Reading a helical patch: binder replacements against a LYR-domain protein

The target is a Complex 1 LYR protein domain-containing protein from Stramenopiles, and the binder covers a patch formed by two of its helices and the loops that follow them. The patch is mixed. Greasy and aromatic side chains make up much of it, a pair of arginines adds positive charge on one side, and the loops offer a methionine, a valine and some exposed backbone. The binder is a small helical protein of 91 residues. All the structures here, and every verdict on binding, come from computation; nothing was measured at the bench.

Target sequence: MMSSARSLYRQMLSEAKRIKHYNVREYALRRVKIGFEENRGLTGSEASAAYEEGVAQLGVLRRQAAIYNMYPTEASVMEHDRTAIPHN
Starting binder sequence: MIVTKEKFYEILKEAYKEAAEKYKESYKDAEDFIISMTEMTFKGKEELNVSLDNLAKHVLLYMLFLFPAELIDPEEMKEEIKEIIEEVLSQ

Backbone model:
Amino acid sequence: MMSSARSLYRQMLSEAKRIKHYNVREYALRRVKIGFEENRGLTGSEASAAYEEGVAQLGVLRRQAAIYNMYPTEASVMEHDRTAIPHN
Amino acid sequence: MIVTKEKFYEILKEAYKEAAEKYKESYKDAEDFIISMTEMTFKGKEELNVSLDNLAKHVLLYMLFLFPAELIDPEEMKEEIKEIIEEVLSQ
Repeated sequence: MMSSARSLYRQMLSEAKRIKHYNVREYALRRVKIGFEENRGLTGSEASAAYEEGVAQLGVLRRQAAIYNMYPTEASVMEHDRTAIPHN
Repeated sequence: MIVTKEKFYEILKEAYKEAAEKYKESYKDAEDFIISMTEMTFKGKEELNVSLDNLAKHVLLYMLFLFPAELIDPEEMKEEIKEIIEEVLSQ
């Protein structure tokens, strides 16, 4: 069985990766990774509070991904921002 | 229109400020988001060539990230954003 924190982190990464807007997706991924690293050493009530906040943030990420699927972007600014291949 | 990085940043800040006041809401780390979107949009370039309508649409999309979508009338906010763009670019 996976730990609750590791499962939450994986879910947050998965939702962030679904964001269709390149700049916003990269921002969301950065924030998820930073949040996980900042919470890595927490124990006790601090770990529990961080987990609860992470669950709330997962809900926010799901909503954000859905919004960006609904609003296709125009070419000039958004396509320029999407020309980079974020493989690495 | 030719839009510099500095004017793009000013447009986002003004749009956020007006929306935050109108809806009595704030987004934690809004400044970090605005700076990040500005830097990633320009990626070392100094200027973008974009229509008023396209720029307003992109700014609207960023406001939809920062505020609950239920608060925003998209057409009304897009027009408000166009006014902000014209004001900032006239300076």

In the starting design, the binder's second helix lies against target residues 22 to 31. Its Asp32 pairs with Arg30 and Arg31, while Phe33 and Met37 pack around Val24 and Tyr27. The third helix adds Leu61, Tyr62, Leu64 and Phe65, facing His21, Val24, Tyr27, Gln64, Tyr68 and Tyr71. Each design below is compared with the incumbent, the best design so far.

The first design combines D32H, F33L, S36A and P74G. The variant has been scored against the starting design, and its binding is predicted to be worse. In the incumbent, Asp32 hydrogen-bonds to the target's Tyr27 and forms salt bridges with Arg30 and Arg31, Phe33 packs on Val24 and Tyr27, and Ser36 touches Tyr27 and hydrogen-bonds to Arg30. Pro74, on the fourth helix, only grazes Tyr71. The model gives no trustworthy placement for the variant, so its new contacts are unknown. Losing the acid that faces two arginines may contribute, but four changes came together.

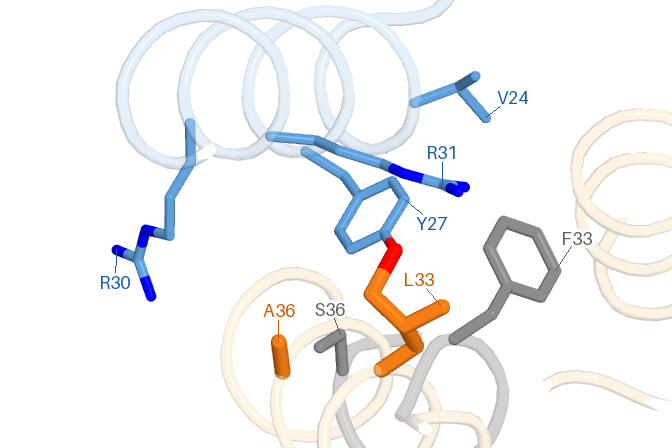
Close-up of F33L and S36A near target residues Val24, Tyr27, Arg30 and Arg31, with the old side chains in gray, the new ones in orange and the target in blue. Only one of the repeated predictions is pictured each time, with dashes for its possible hydrogen bonds; the discussion ignores those that don't recur across predictions.

The next design makes one replacement, F33L, on the second helix. With F33L, the binder is predicted to hold the target less firmly. Phe33 packs on the target's Val24 and Tyr27 in the incumbent, and no reliable pose shows what Leu33 does instead. Leucine is still greasy but has no aromatic ring, which is a likely reason for the loss beside a tyrosine. The starting design remains the incumbent.

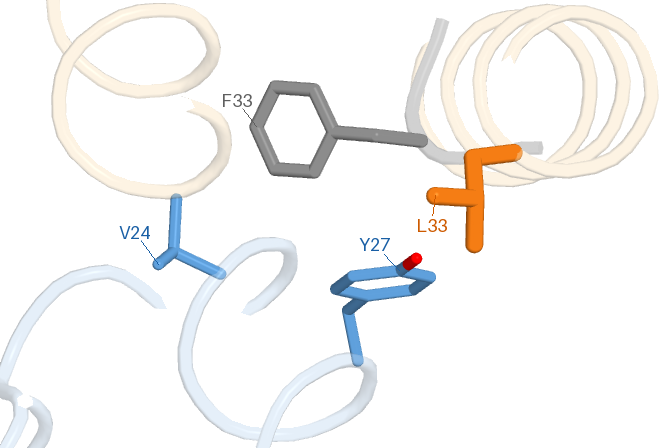
Close-up of F33L with target residues Val24 and Tyr27.

Now D32N, F33M, L48F and F65L go in together. If the binder is given all four, it will likely bind the target worse, by the model's estimate. Asp32 and Phe33 have the roles already described. Phe65, on the third helix, packs on Val24, Tyr27, Gln64 and Tyr68 of the target, and Leu48, on a strand, just reaches Val77. The variant's pose is too uncertain to read. D32N removes a negative charge opposite the arginines, and two aromatic rings go as well, but the set cannot be split into shares of blame.

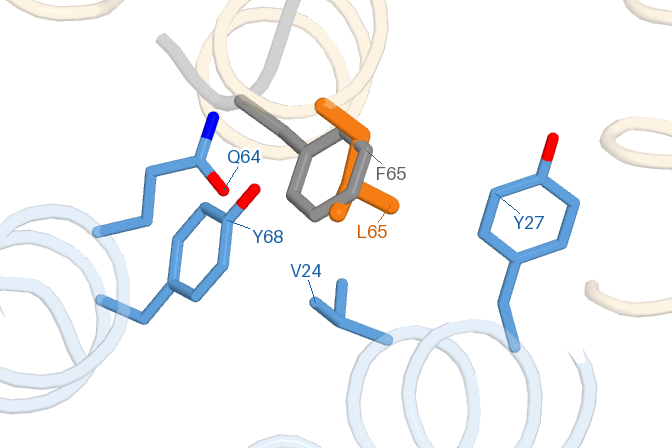
Close-up of F65L with target residues Val24, Tyr27, Gln64 and Tyr68.

F65L then comes alone. Binding was evaluated computationally for this replacement, which is predicted to hurt it. Phe65 touches four target residues from the third helix, two of them tyrosines. The contacts of Leu65 cannot be read with confidence, but a smaller side chain without a ring probably fills this spot less well. The incumbent is unchanged.

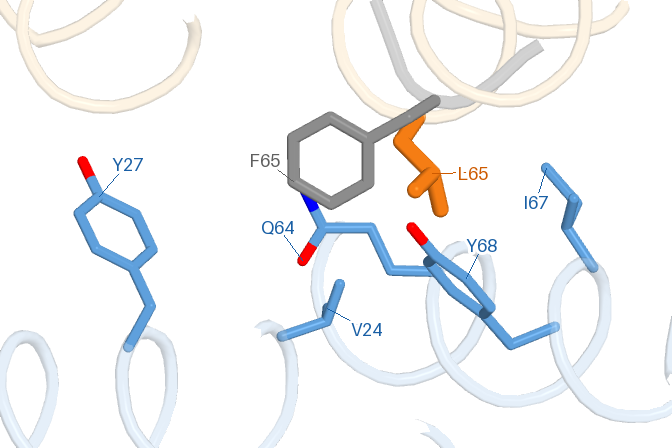
Close-up of F65L with target residues Val24, Tyr27, Gln64, Ile67 and Tyr68.

The following design carries F33I, M40L, T41V and L48M. Swapping these in is predicted to leave the binder a weaker binder of the target. Besides Phe33, the set alters Met40, which packs on the target's Asn23 and Glu26, and Thr41, which hydrogen-bonds to Asn23. Leu48 has only a light contact with Val77. No dependable pose is available for the variant. Valine cannot make the side-chain hydrogen bond that threonine can, and isoleucine lacks phenylalanine's ring; either could matter, and the design does not say which.

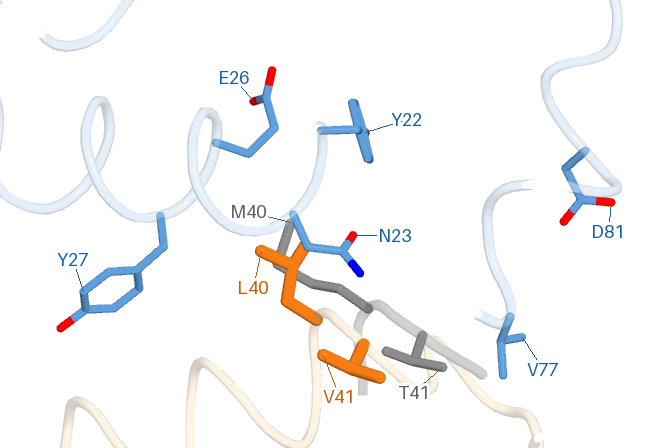
Close-up of M40L and T41V with target residues Tyr22, Asn23, Glu26, Tyr27, Val77 and Asp81.

L61M is a single change on the third helix. The variant has been scored against the incumbent, and its predicted binding is judged equivalent. Leu61 packs on the target's Tyr68 and also hydrogen-bonds to it through the binder's own backbone. Met61 keeps both contacts and adds packing on His21, while the backbone of the neighboring Leu64 picks up a hydrogen bond to Gln64. One greasy side chain replaces another here, which probably explains the small effect. L61M is not carried forward.

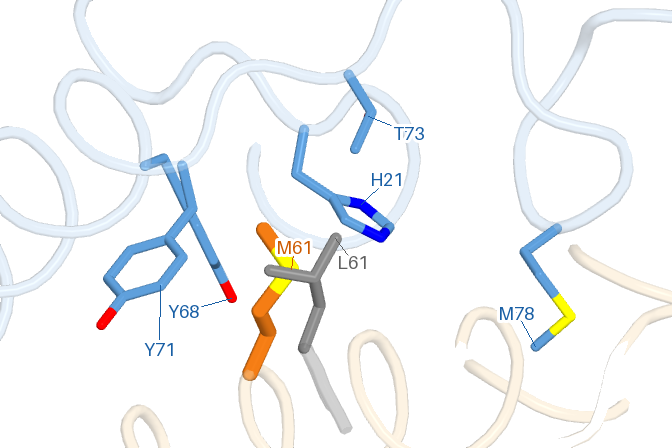
Close-up of L61M with target residues His21, Tyr68, Tyr71, Thr73 and Met78.

Next come D29N, F33D, L64I and A69M. With these four, the binder is predicted to hold the target less firmly. Asp29, in a loop, forms a salt bridge with Arg31 in the incumbent; Phe33 packs on Val24 and Tyr27; Leu64 packs on Tyr71; and Ala69 lightly touches Ile67. The variant's own contacts remain unresolved. F33D puts a charge where a greasy ring was, a plausible source of trouble, though the other three changes may share in it.

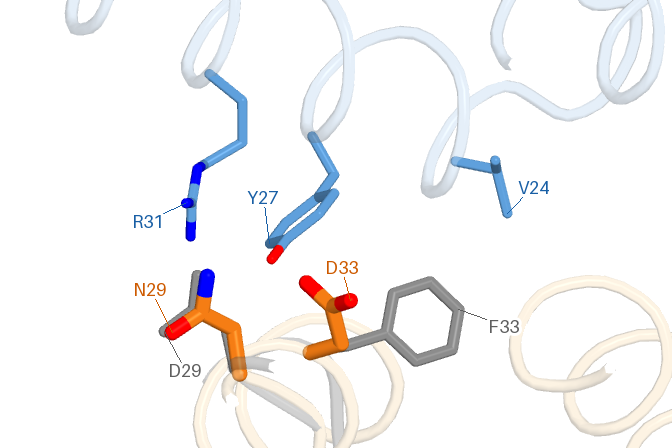
Close-up of F33D and D29N, with the variant laid onto the earlier design's pose, near target residues Val24, Tyr27 and Arg31.

T41L is tried alone near the end of the second helix. If the binder is given T41L, it will likely bind the target no differently, according to the model. Thr41 hydrogen-bonds to the target's Asn23. Leu41 gives that up and packs on Met78 instead. A polar contact is exchanged for a greasy one, and the two seem to balance. The starting design still stands as the incumbent.

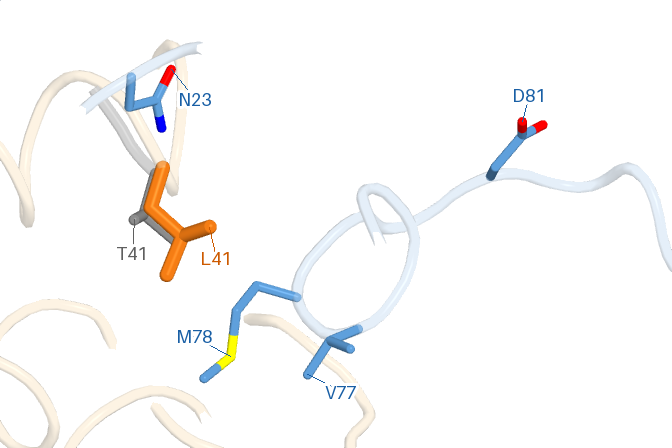
Close-up of T41L with target residues Asn23, Val77, Met78 and Asp81.

K57Y changes a residue on the third helix that faces the target's loops. Binding was evaluated computationally for K57Y, which is predicted to help it. Lys57 hydrogen-bonds to the backbone of Pro72 and forms a salt bridge with Glu74. Tyr57 keeps the hydrogen bond to that backbone, loses the salt bridge, and packs on Pro72. Nearby, Val50 moves its packing from Val77 to Met78. An aromatic ring lying against proline is a likely source of the gain. K57Y is carried forward, and this design becomes the incumbent.

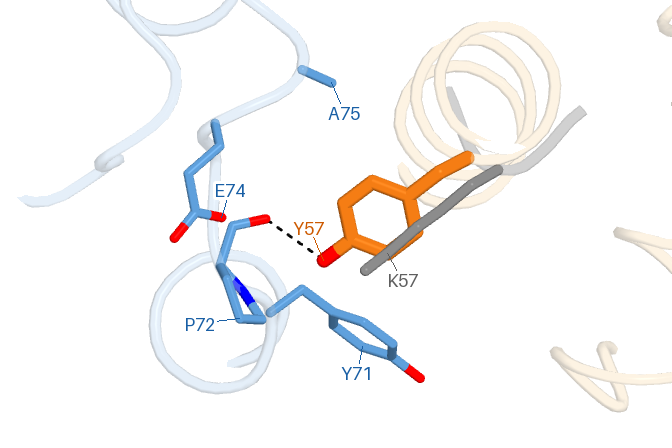
Close-up of K57Y with target residues Tyr71, Pro72, Glu74 and Ala75.

On that background, D32E, F33Y, E47R and Y62F are combined. Swapping them in is predicted to leave the binder a much weaker binder of the target. In the new incumbent, Asp32 hydrogen-bonds to the target's Tyr27 and pairs with Arg31, Phe33 keeps its packing, and Tyr62 packs on His21 and Val24. Glu47 has no steady partner. The variant's pose cannot be trusted, and several of these swaps are mild on paper, so the contacts do not explain the size of the drop.

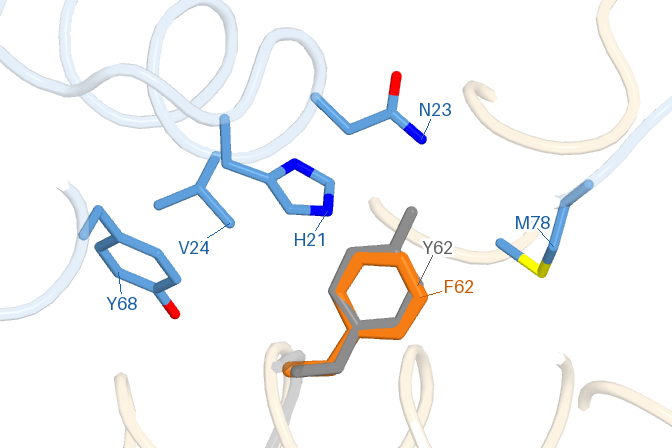
Close-up of Y62F with target residues His21, Asn23, Val24, Tyr68 and Met78.

Then K43F, E46L, E47V and F65T go in together. The variant has been scored against the incumbent, and its binding is predicted to be much worse. Lys43 makes slight contact with the target's Tyr22, and neither glutamate has a steady contact. Phe65 is the busy one, packing on Val24, Tyr27, Gln64 and Tyr68 and hydrogen-bonding to Gln64 through its backbone. What Thr65 touches is unclear. Threonine is small and partly polar, a poor stand-in for a large ring, but the other three changes could also contribute.

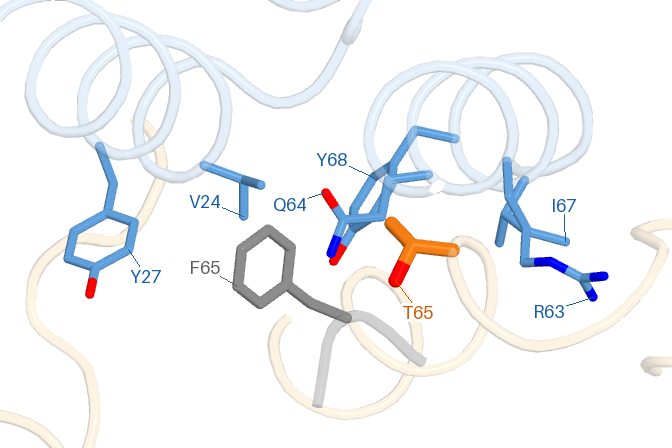
Close-up of F65T, with the variant laid onto the earlier design's pose, near target residues Val24, Tyr27, Arg63, Gln64, Ile67 and Tyr68.

E18K, I34F, N54E and A69N form the next set. With them, the binder is predicted to hold the target much more firmly. Lys18 and Phe34, like the residues they replace, have no steady contact with the target. Asn54 barely meets Val77, whereas Glu54 hydrogen-bonds to Ser76. Ala69 packs on Ile67, whereas Asn69 hydrogen-bonds to Arg63. The whole pose shifts: Leu48 and Val50 now pack on Val77 and His58 hydrogen-bonds to Ser76, while Tyr57 leaves Pro72 and Tyr62 leaves His21. The new polar contacts may help, but no single replacement can claim the gain. All four are carried forward with K57Y as the new incumbent.

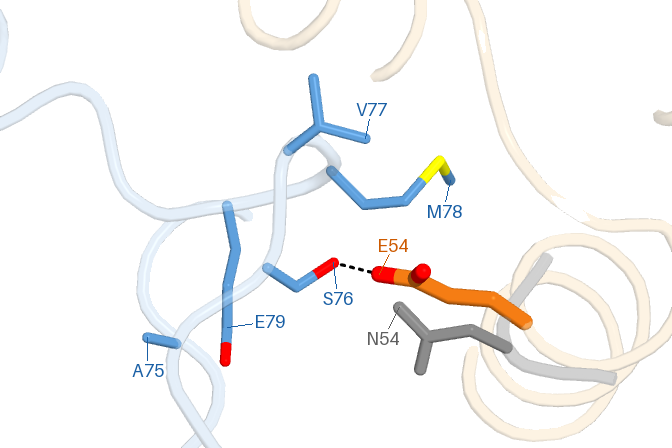
Close-up of N54E with target residues Ala75, Ser76, Val77, Met78 and Glu79.

F33E returns to the second helix as a lone change. If the binder is given F33E, it will likely bind the target much worse, the model suggests. Phe33 still packs on the target's Val24 and Tyr27 in the new incumbent. No firm pose is available for Glu33, but a charged side chain is an unlikely partner for that greasy pocket, even with arginines close by.

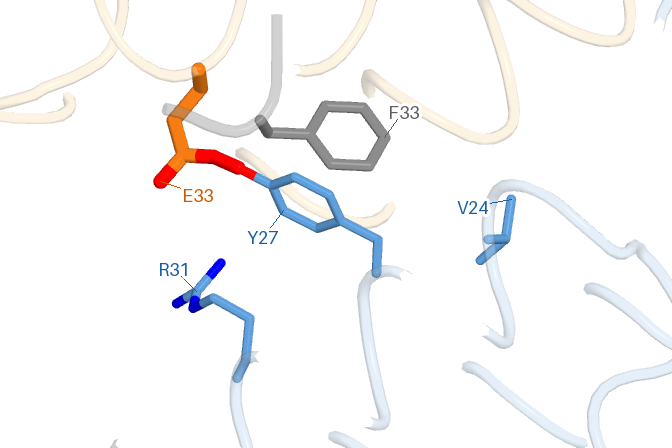
Close-up of F33E with target residues Val24, Tyr27 and Arg31.

At the same position comes F33Y. Binding was evaluated computationally for F33Y, which is predicted neither to help nor to hurt. Tyr33 keeps its packing on the target's Tyr27 but loses Val24. Elsewhere, Leu61 and Tyr62 pack on His21 and Tyr62 hydrogen-bonds to Asn23, while Phe8 leaves Met78, Leu48 leaves Val77 and Glu54 loses Ser76. Keeping an aromatic ring probably accounts for the tolerance. Phe33 stays in the incumbent.

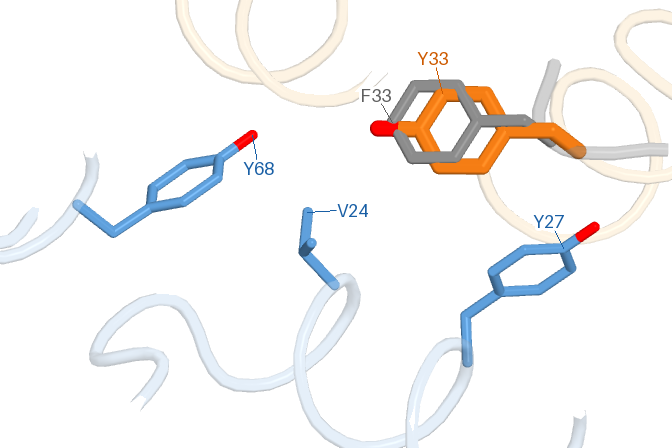
Close-up of F33Y with target residues Val24, Tyr27 and Tyr68.

M37S sits one helical turn further along. Swapping it in is predicted to leave the binder a much weaker binder of the target. Met37 packs on the target's Asn23, Val24 and Tyr27, and Ser37 has no steady contact with any of them. Phe33 also loses Val24 and Asp29 loses its packing on Arg31, though Leu61 and Tyr62 gain His21. Serine is probably too small and too polar to fill the space methionine leaves.

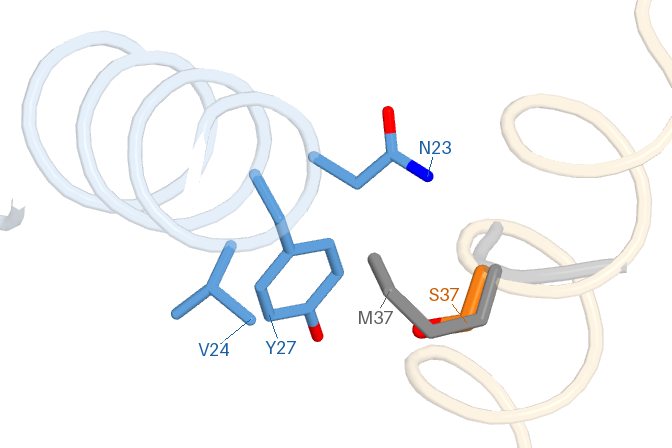
Close-up of M37S with target residues Asn23, Val24 and Tyr27.

Y27W changes a loop residue of the binder. The variant has been scored against the incumbent, and its predicted binding is judged equivalent. The binder's Tyr27 only brushes the target's own Tyr27 and Gln64. Trp27 hydrogen-bonds to the target's Tyr27 and packs on it, on Arg31 and on Gln64, while the binder's Asp29 loses its packing on Arg31. The contacts do not show why the larger footprint brings no gain. The incumbent stays.

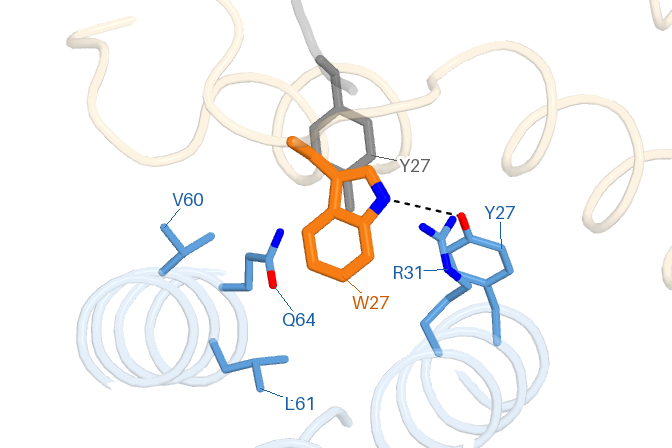
Close-up of Y27W on the binder with target residues Tyr27, Arg31, Val60, Leu61 and Gln64.

L61E revisits the third helix. With L61E, the binder is predicted to hold the target much less firmly. Leu61 packs on the target's Tyr68 and Tyr71, and its backbone hydrogen-bonds to Tyr68. Glu61 keeps the backbone bond and Tyr68, gains His21 and loses Tyr71. Leu48 and Val50 also come away from Val77. A charge in a largely greasy, aromatic setting is the likely problem.

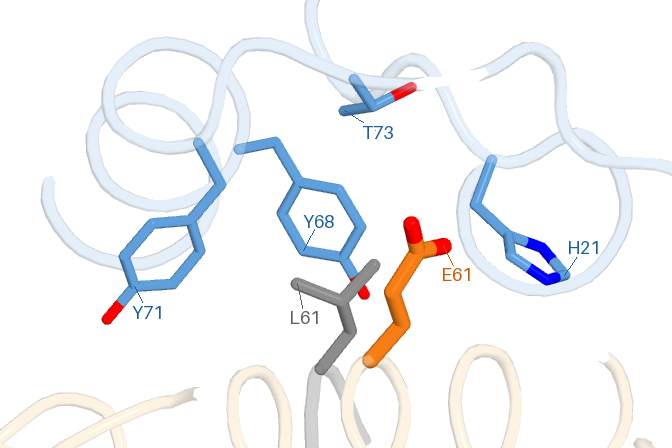
Close-up of L61E with target residues His21, Tyr68, Tyr71 and Thr73.

L61V tests the same spot with a smaller greasy residue. If the binder is given L61V, it will likely bind the target no differently, in the model's view. Val61 keeps Tyr68 and the backbone bond, trading Tyr71 for His21 and Thr73. The pose shifts: the binder's Tyr27 and Tyr62 gain hydrogen bonds to Gln64 and Asn23, while Phe8 and Thr41 lose Met78 and Phe33 loses Val24. Staying uncharged and greasy seems to be enough here. Leu61 is retained.

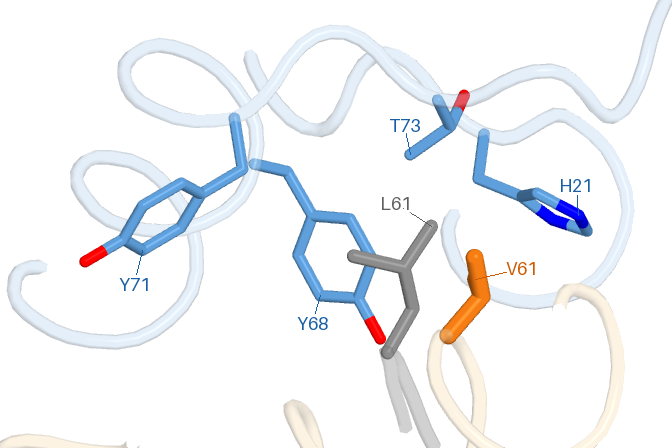
Close-up of L61V with target residues His21, Tyr68, Tyr71 and Thr73.

Another combined design holds Y27F, M37F, K43V and L64A. Binding was evaluated computationally for the set, which is predicted to hurt it badly. Phe37 packs on the same three target residues as Met37, and the loop changes at 27 and 43 alter only faint contacts. Leu64 packs on Ile67 and Tyr71, while Ala64 has no steady contact. Alanine's small size may therefore matter most, though the set does not isolate it. The incumbent is unchanged.

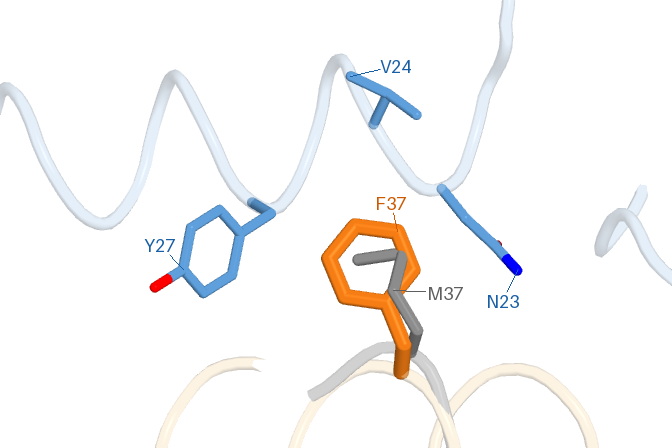
Close-up of M37F with target residues Asn23, Val24 and Tyr27.

That was the last design, so the overall best is the starting binder with E18K, I34F, N54E, K57Y and A69N. It is predicted to bind much better than the start.

Final binder sequence: MIVTKEKFYEILKEAYKKAAEKYKESYKDAEDFFISMTEMTFKGKEELNVSLDELAYHVLLYMLFLFPNELIDPEEMKEEIKEIIEEVLSQ

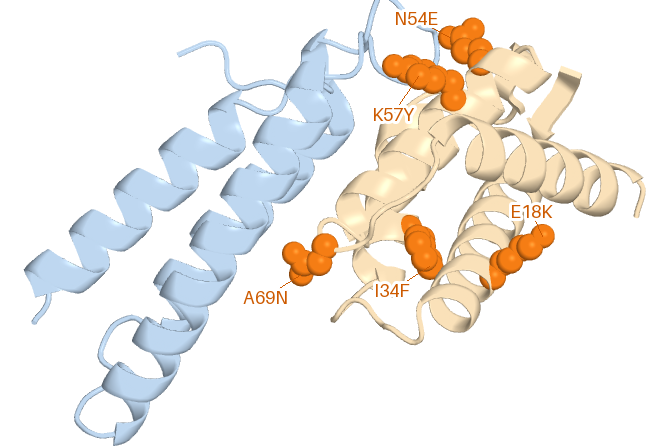
The whole final complex, with the target in pale blue, the binder in pale orange and the side chains that differ from the start shown as orange spheres.

What does this target want from a binder? The predictions favor a greasy, partly aromatic core set against Val24, Tyr27 and Tyr68. Position 33 asks for an aromatic ring: phenylalanine and tyrosine score alike when compared directly, while leucine is worse and glutamate far worse. Position 65 also favors phenylalanine over leucine. Position 37 needs a side chain with some bulk, since serine loses the contact altogether; phenylalanine reaches the same residues, but was tried only within a losing set. Position 61 accepts leucine, methionine or valine, but not glutamate.

Around that core, the predictions favor tyrosine over lysine at position 57, beside Tyr71 and the backbone of Pro72. Aspartates at 29 and 32 suit Arg30 and Arg31 by charge, and every design that replaced either one did worse, but always with other changes present. The same doubt applies to leucine at position 64. Glu54 and Asn69 add hydrogen bonds to Ser76 and Arg63 in the best design, yet their separate worth is unknown, as is that of Lys18 and Phe34, which have no steady contact with the target.

The clearest things to avoid are a charge at positions 33 or 61 and a small polar residue at 37. Positions 27 and 41 look more forgiving, since Y27W and T41L each left predicted binding unchanged. Extra contacts alone, as Y27W shows, are no promise of a better score.